The target is CutA, a divalent-cation tolerance protein from Notoacmeibacter, and the binder is a nanobody of 116 residues.

Target sequence, possibly one domain of the protein: MIEVHVTTHSRDTALKLAKDALGERLAACANIVDQITSLYWWEGQIEHDKESLVIFKTSKARADELTAFIIANHGYDLPAIIRHEEVIPTPEYRRWVHQETKADQ

Starting nanobody: QVQLQESGGGLVQAGGSLRLSCAASGNVLSILFMGWYRQAPGKEREFVAGITEGSTFYADSVKGRFTISRDNAKNTVYLQMNSLKPEDTAVYYCAAIDSENFLRYWGQGTQVTVSS

Here is the predicted structure of the unmutated complex.
């Protein structure tokens, strides 16, 4: 199983990414943590913003497509998209994620 | 390593149709995603439609009016734009995302103008 973590500028962006990705079966689940505080280096200074974190749960078979979709729809020039590979869930959860990420027949 | 060439833009009256084409060359086997963005004057570039091997995606503003498709033999993606509105006036850019580094490549853009 693979998790893909992405930060977005706003909750609305996070919701749209999640709904579109789930609608295409690119992920089985998306957890959204809103109102995160992000600190980062920008032009020699530490900036801070409010952002949203999306945690996608997906299969190995769909993870590359999901990543490309997120890049295409993120809106940032340099989005923070991080793949956590070889994630080991409980066996029933892994089966559910695999089942829900099959393309529609 | 991917080059994109758009074509098919032009002037059309509201309610009309256009078909855009984007031909890919270079390392075409590495492409995971191809799609269309647009930028109206004074606005930010926005996503319009995209296609992967298994899925298609649309911005809410174009759902039901625009259709993305591809011809793998020609490495070409099409955007069929129906029921065009003046609000669809923009420069339309083709983009691709590769599998090797997830880099996004841009075409040069093609103008679409919808008159009322």

The site is mostly helical. It centres on the target's stretch from R62 to N73, where acidic D64 and E65 lie beside nonpolar A68, F69, I71 and A72, and it extends to K16, E24 and L26. Numbering runs sequentially along each chain and follows no antibody scheme.

All structures and binding outcomes here are computed predictions, and none has been measured. Each design is made from the best one so far, the parent sequence, and compared with it.

What happens with L32E in the nanobody's CDR1 and F102L in its CDR3?

Result: Predicted binding is greatly reduced, and the parent sequence stays. L32 rests against target D64 and A68, while F102 covers target D64, T67 and I71. The variant cannot be placed reliably, but a glutamate beside D64 may be repelled, and leucine offers less surface than a ring.

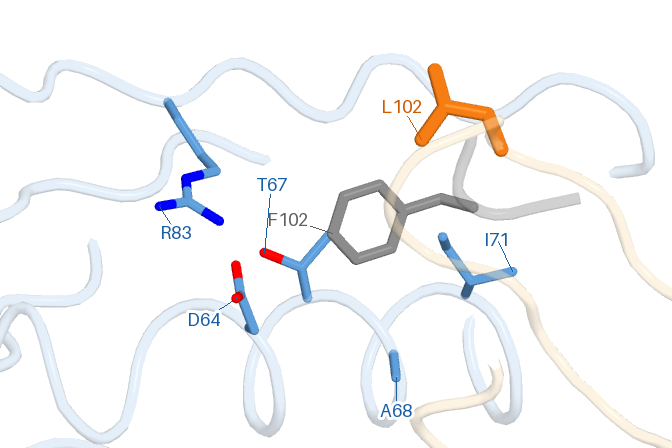
F102L is shown near target D64, T67, A68 and I71, with the old side chain gray, the new one orange and target residues blue. These views use one predicted model apiece and draw its polar contacts as dashes; the text goes by what most predictions agree on, which may be fewer bonds.

How do two charges in CDR2, S55D and F57K, fare?

Result: The pair sharply reduces predicted binding and is dropped. S55 hydrogen-bonds to target E24, and F57 lies against target E24, L26 and F69. With no dependable model of the variant, we can only infer that aspartate repels E24, or that lysine replaces the ring poorly.

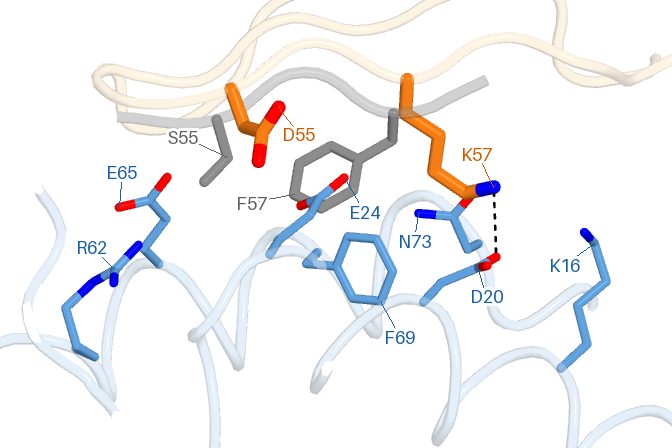
S55D and F57K are shown with target E24, R62, E65 and F69.

What about S55K, together with R104N in CDR3?

Result: Predicted binding is again much reduced, so neither edit is kept. Lysine might seem a natural partner for target E24, but it is far longer than the serine bonded there. Asparagine may not reach the backbone of target I71, to which R104 hydrogen-bonds. The binding geometry is uncertain, so both ideas are conjecture.

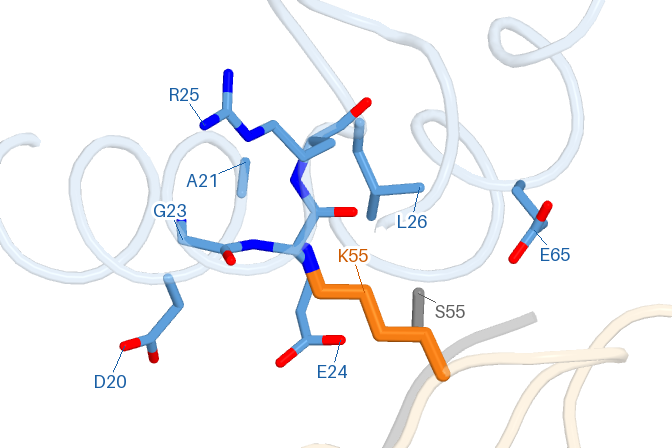
S55K, laid onto the parent's pose, is shown near target E24, L26 and E65.

Where do S55G and F57H take us?

Result: To reduced predicted binding, with the parent sequence retained. Glycine has no hydroxyl to offer target E24, and histidine is a smaller, more polar neighbour for target L26 and F69 than phenylalanine. Either could matter, though no trustworthy arrangement emerges.

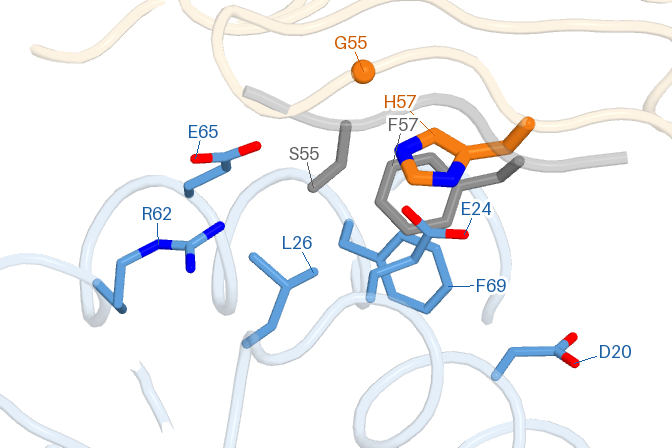
S55G and F57H are shown with target E24, L26 and F69.

What do the nonpolar exchanges L32F and I97L, in CDR1 and CDR3, do?

Result: Predicted binding is strongly reduced, and both are discarded. I97 fits against target A68, I71 and A72, while L32 also meets A68. The new contacts are unresolved, but extra bulk at 32 or different branching at 97 may fit this helix badly even though both stay nonpolar.

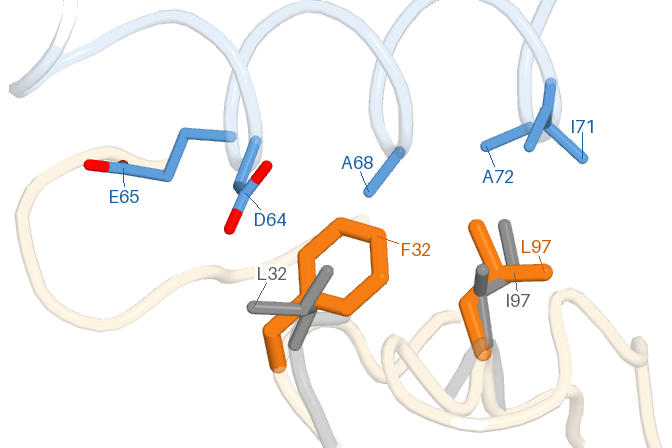
L32F and I97L, laid onto the parent's pose, are shown with target D64, A68, I71 and A72.

And L32V on its own?

Result: Predicted binding is improved, and this design becomes the parent sequence. Leucine touches target D64 and A68, whereas valine touches D64 and E65. The shorter side chain may let the nanobody settle more comfortably against the helix. In this model, binder S55 also hydrogen-bonds to target R62.

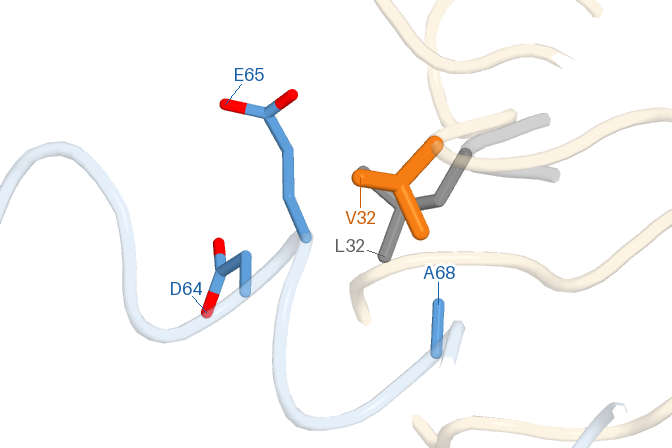
L32V is shown with target D64, E65 and A68.

How does CDR2 respond to S55N and T56R?

Result: Predicted binding is reduced, and neither edit carries forward. N55 still touches target E24 and hydrogen-bonds to target E65, but serine's bonds to target E24 and R62 are gone. So is the bond from binder G54's backbone to E65. Position 56 only grazes E24 before and after, so the disturbed bonding is the likelier cause.

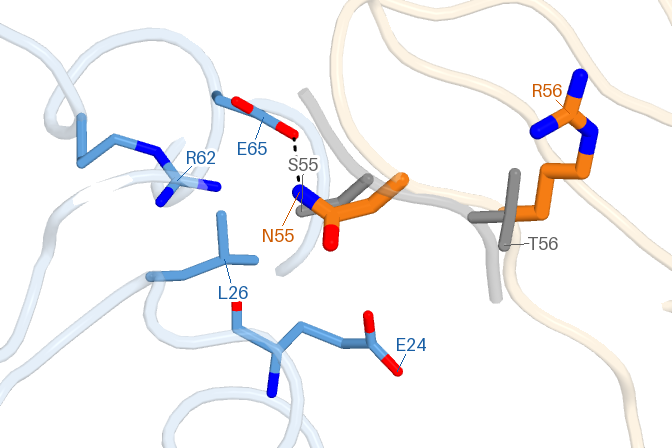
S55N and T56R are shown with target E24, R62 and E65.

What does R104K do by itself?

Result: Predicted binding is essentially unchanged, and the parent sequence keeps its arginine. Lysine gives up the hydrogen bond to the backbone of target I71 and only brushes I71 and A72. That bond seems dispensable, at least when a long, positive side chain remains.

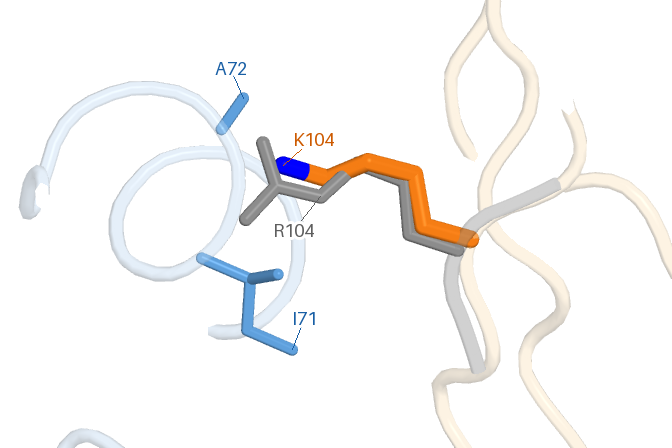
R104K is shown beside target I71 and A72.

What comes of F33V, E53K, S99R and R104W, spread over all three CDRs?

Result: Predicted binding is greatly reduced, and the set is dropped. There are new contacts: R99 forms a salt bridge with target D64, W104 trades arginine's hydrogen bond for packing against target I71 and A72, and V32 reaches target A68. K53, like the glutamate before it, hardly meets target E65. However, V33 loses phenylalanine's contact with A72, and binder I97 loses A68. Looser central packing may outweigh the gains, though no edit is isolated.

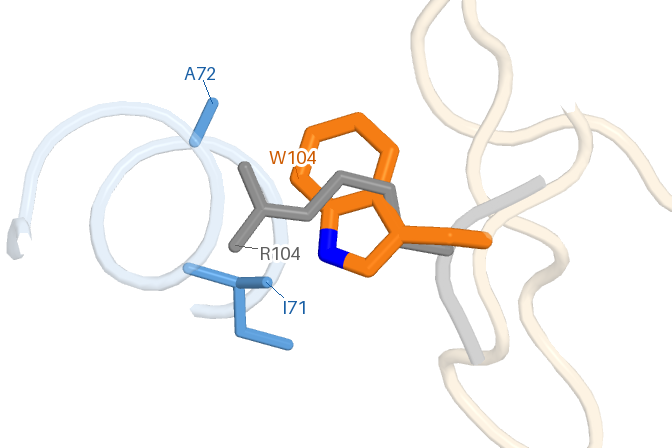
R104W is shown beside target I71 and A72.

How about E53A, G54N and S55N in CDR2, with F102S?

Result: A large reduction in predicted binding leaves the parent sequence in place. The variant's position is unclear. Asparagine at 55 has already accompanied lost hydrogen bonds, and serine at 102 cannot cover target D64, T67 and I71 as a ring does. The parts played by 53 and 54, both near target E65, cannot be separated out.

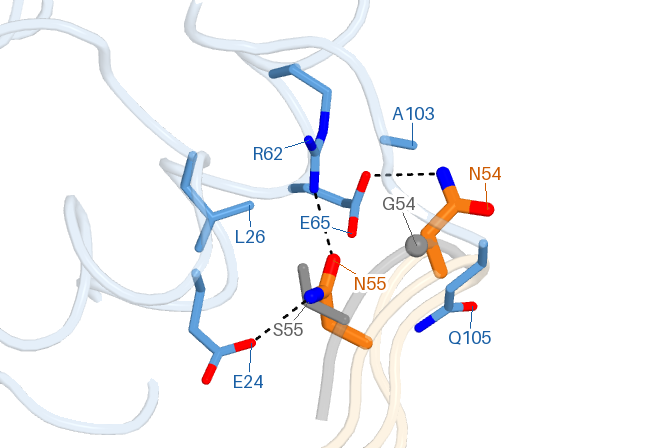
G54N and S55N are shown with target E24, R62, E65 and A103.

What is the effect of I97V, which removes a single carbon?

Result: Predicted binding is reduced, so isoleucine stays. Valine still meets target A68 and I71 but no longer reaches A72. Because this edit stands alone, it is good evidence that isoleucine's reach matters on this nonpolar patch.

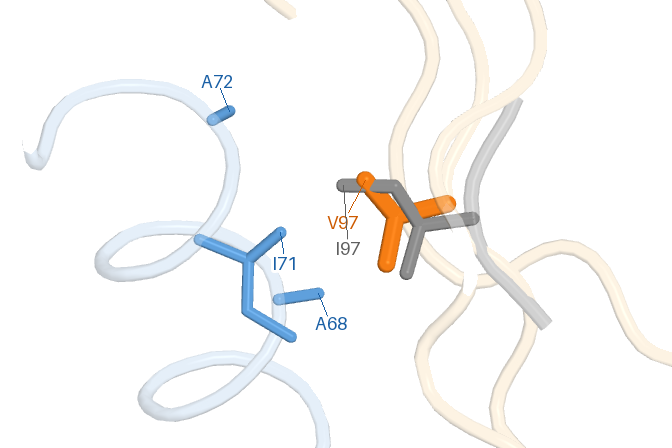
I97V is shown with target A68, I71 and A72.

What follows from G54H in CDR2 and N101D in CDR3?

Result: The pair improves predicted binding, and both edits join the parent sequence. H54 keeps the backbone hydrogen bond to target E65, adds a side-chain bond to it and leans against target A103. Position 101 has no lasting target contact either way, so histidine is the likelier contributor, though it is not tested alone. One possible cost appears, as binder E53 now sits close to the like charge of target E65.

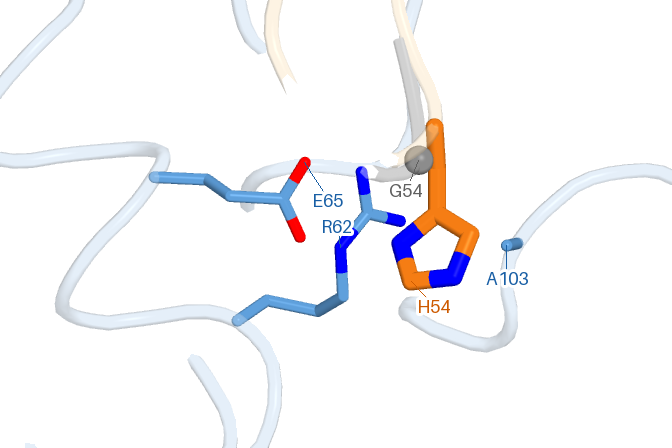
G54H is shown with target R62, E65 and A103.

How does R104K behave in this new background?

Result: Once more, predicted binding is about the same, and the edit is not adopted. The hydrogen bond to target I71 again gives way to light contact with I71 and A72, supporting the view that it contributes little.

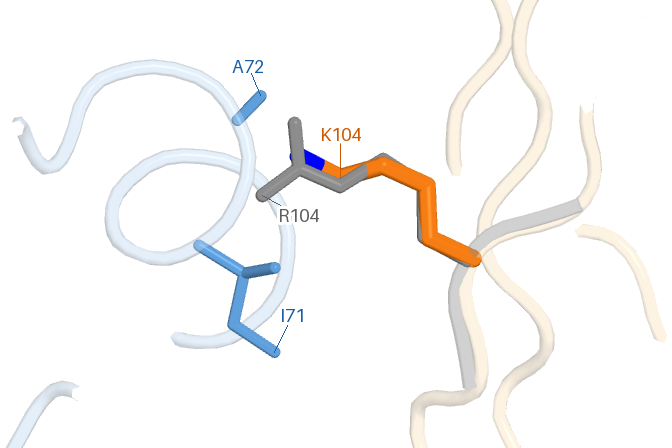
R104K is shown with target I71 and A72.

What if R104K comes with F57Y, I97V and F102N?

Result: Predicted binding is heavily reduced, and all four are set aside. No reliable complex is modelled. R104K alone is neutral and I97V alone is unfavorable. Beyond that, asparagine removes the ring over target T67 and I71, and tyrosine adds a hydroxyl near target L26 and F69, either of which may deepen the loss.

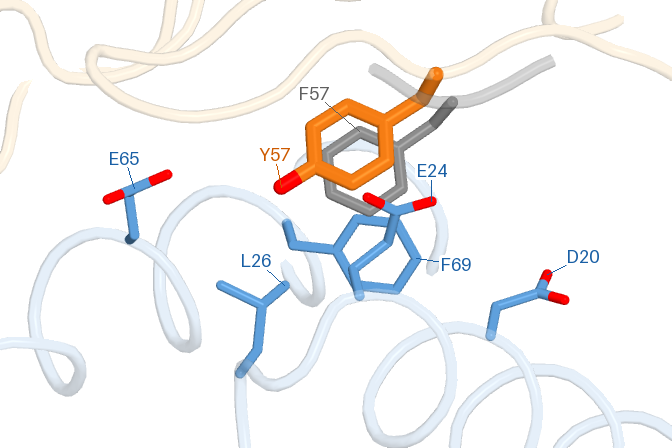
F57Y is shown with target E24, L26 and F69.

Where do V32I and I97S lead?

Result: Predicted binding is far lower, and the parent sequence stands. Serine is smaller and more polar than the valine that already fell short at 97, so it probably leaves target A68, I71 and A72 poorly covered. Isoleucine at 32 adds bulk near target D64 and E65, but the uncertain geometry hides its effect.

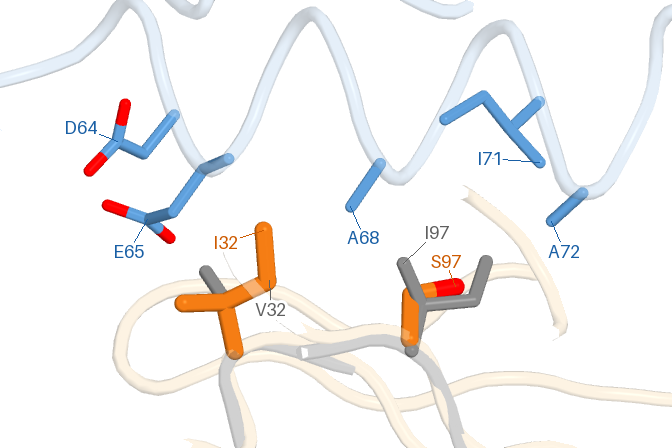
V32I and I97S, laid onto the parent's pose, are shown with target D64, E65, A68, I71 and A72.

How do F33Y, F57M, I97H and F102L work together?

Result: They reduce predicted binding markedly and are not kept. The rings at 57 and 102 disappear, while more polar groups arrive at 33 and 97, which both face target A68 and A72. Much of the nonpolar interface changes at once, and without a credible placement no single edit can be blamed.

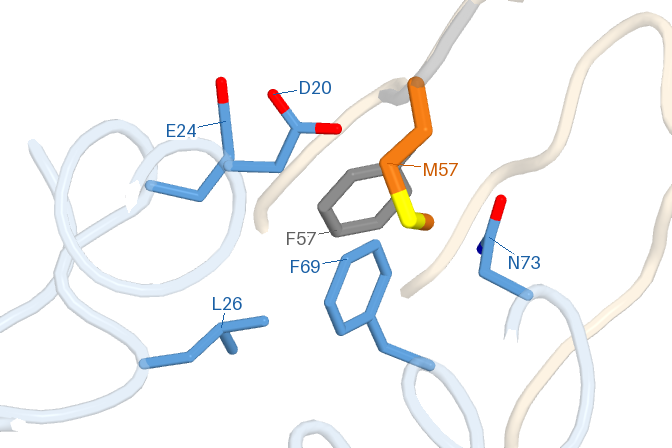
F57M, laid onto the parent's pose, is shown with target E24, L26 and F69.

What do T52K and S55Y do in CDR2?

Result: Predicted binding is greatly reduced, so threonine and serine remain. T52 hydrogen-bonds to target E65, and S55 to target E24 and R62. The variant's contacts are unknown, but both replacements are much larger and may not fit where these short hydroxyl side chains do.

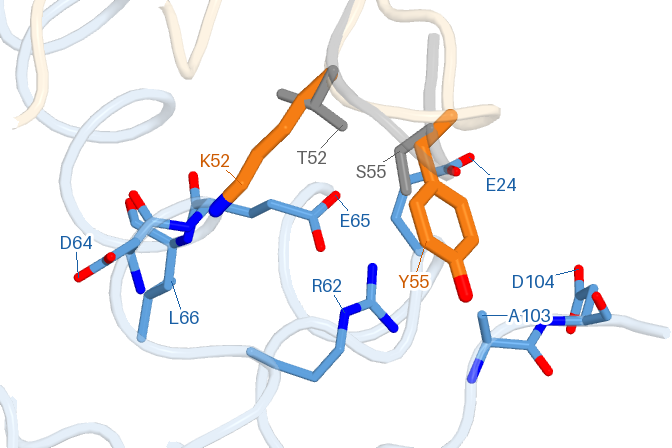
T52K and S55Y, laid onto the parent's pose, are shown with target E24, R62 and E65.

What happens with F33L, E53S, F102W and R104K?

Result: Predicted binding is improved, and all four enter the parent sequence. W102 keeps phenylalanine's contacts with target D64, T67 and I71 and adds A68. S53 removes the negative charge beside target E65, L33 preserves contact with target A68 and A72, and K104 rests against I71 without arginine's hydrogen bond. Binder V32 also gains A68, and binder F47 gains A72. Broader packing and relieved repulsion are plausible reasons, but the credit belongs to the set.

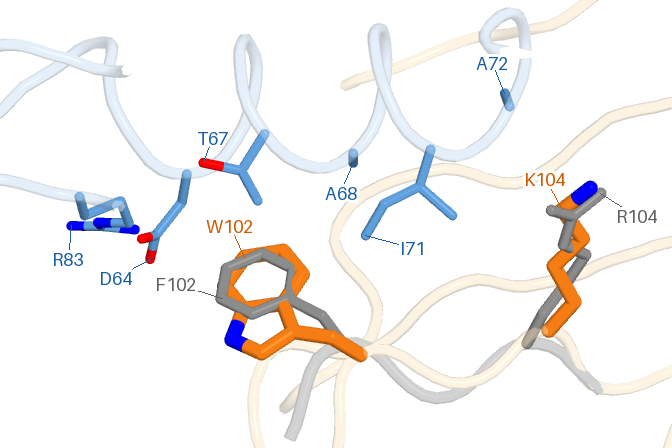
F102W and R104K are shown with target D64, T67, A68, I71 and A72.

This design is the best overall, carrying L32V, F33L, E53S, G54H, N101D, F102W and R104K. Its predicted binding is greatly improved over the start, although confidence in the modelled interface is only moderate.

Final sequence: QVQLQESGGGLVQAGGSLRLSCAASGNVLSIVLMGWYRQAPGKEREFVAGITSHSTFYADSVKGRFTISRDNAKNTVYLQMNSLKPEDTAVYYCAAIDSEDWLKYWGQGTQVTVSS

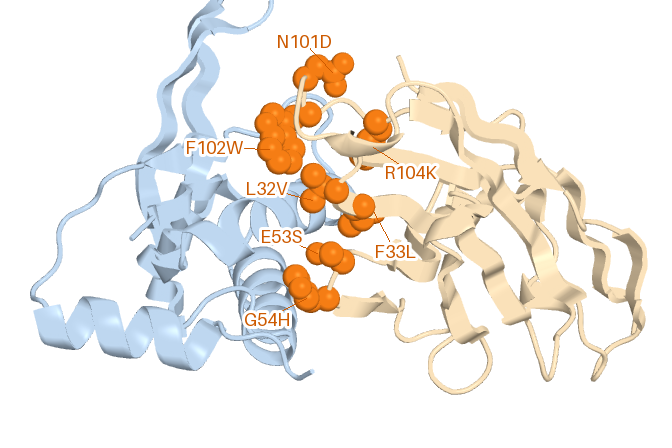
The final complex is shown with the target pale blue, the binder pale orange and side chains that differ from the start as orange spheres.

So what does this target want? The predictions favor closely fitted nonpolar side chains along its helix from D64 to A72: a compact valine at binder position 32, leucine or phenylalanine at 33, isoleucine at 97 and a large aromatic ring at 102. Binder F57 covers target L26 and F69. Only the preferences at 32 and 97 rest on single edits.

Around target E24, R62 and E65, the predictions favor short hydrogen-bonding side chains at binder 52 and 55, with histidine at 54 and perhaps a neutral residue at 53. Position 104 accepts arginine or lysine. The framework contributes too, though it is never edited: binder Y37 bonds to the backbone of target A72, F47 touches target A72 and N73, and D60 pairs with target K16.

The models argue against shortening I97, and more tentatively against enlarging position 32, replacing S55 or F57, or losing the ring at 102. Every design that adds a positive charge near the target's acidic residues has reduced predicted binding, always with other edits present, so an opposite charge appears to be no substitute for fit.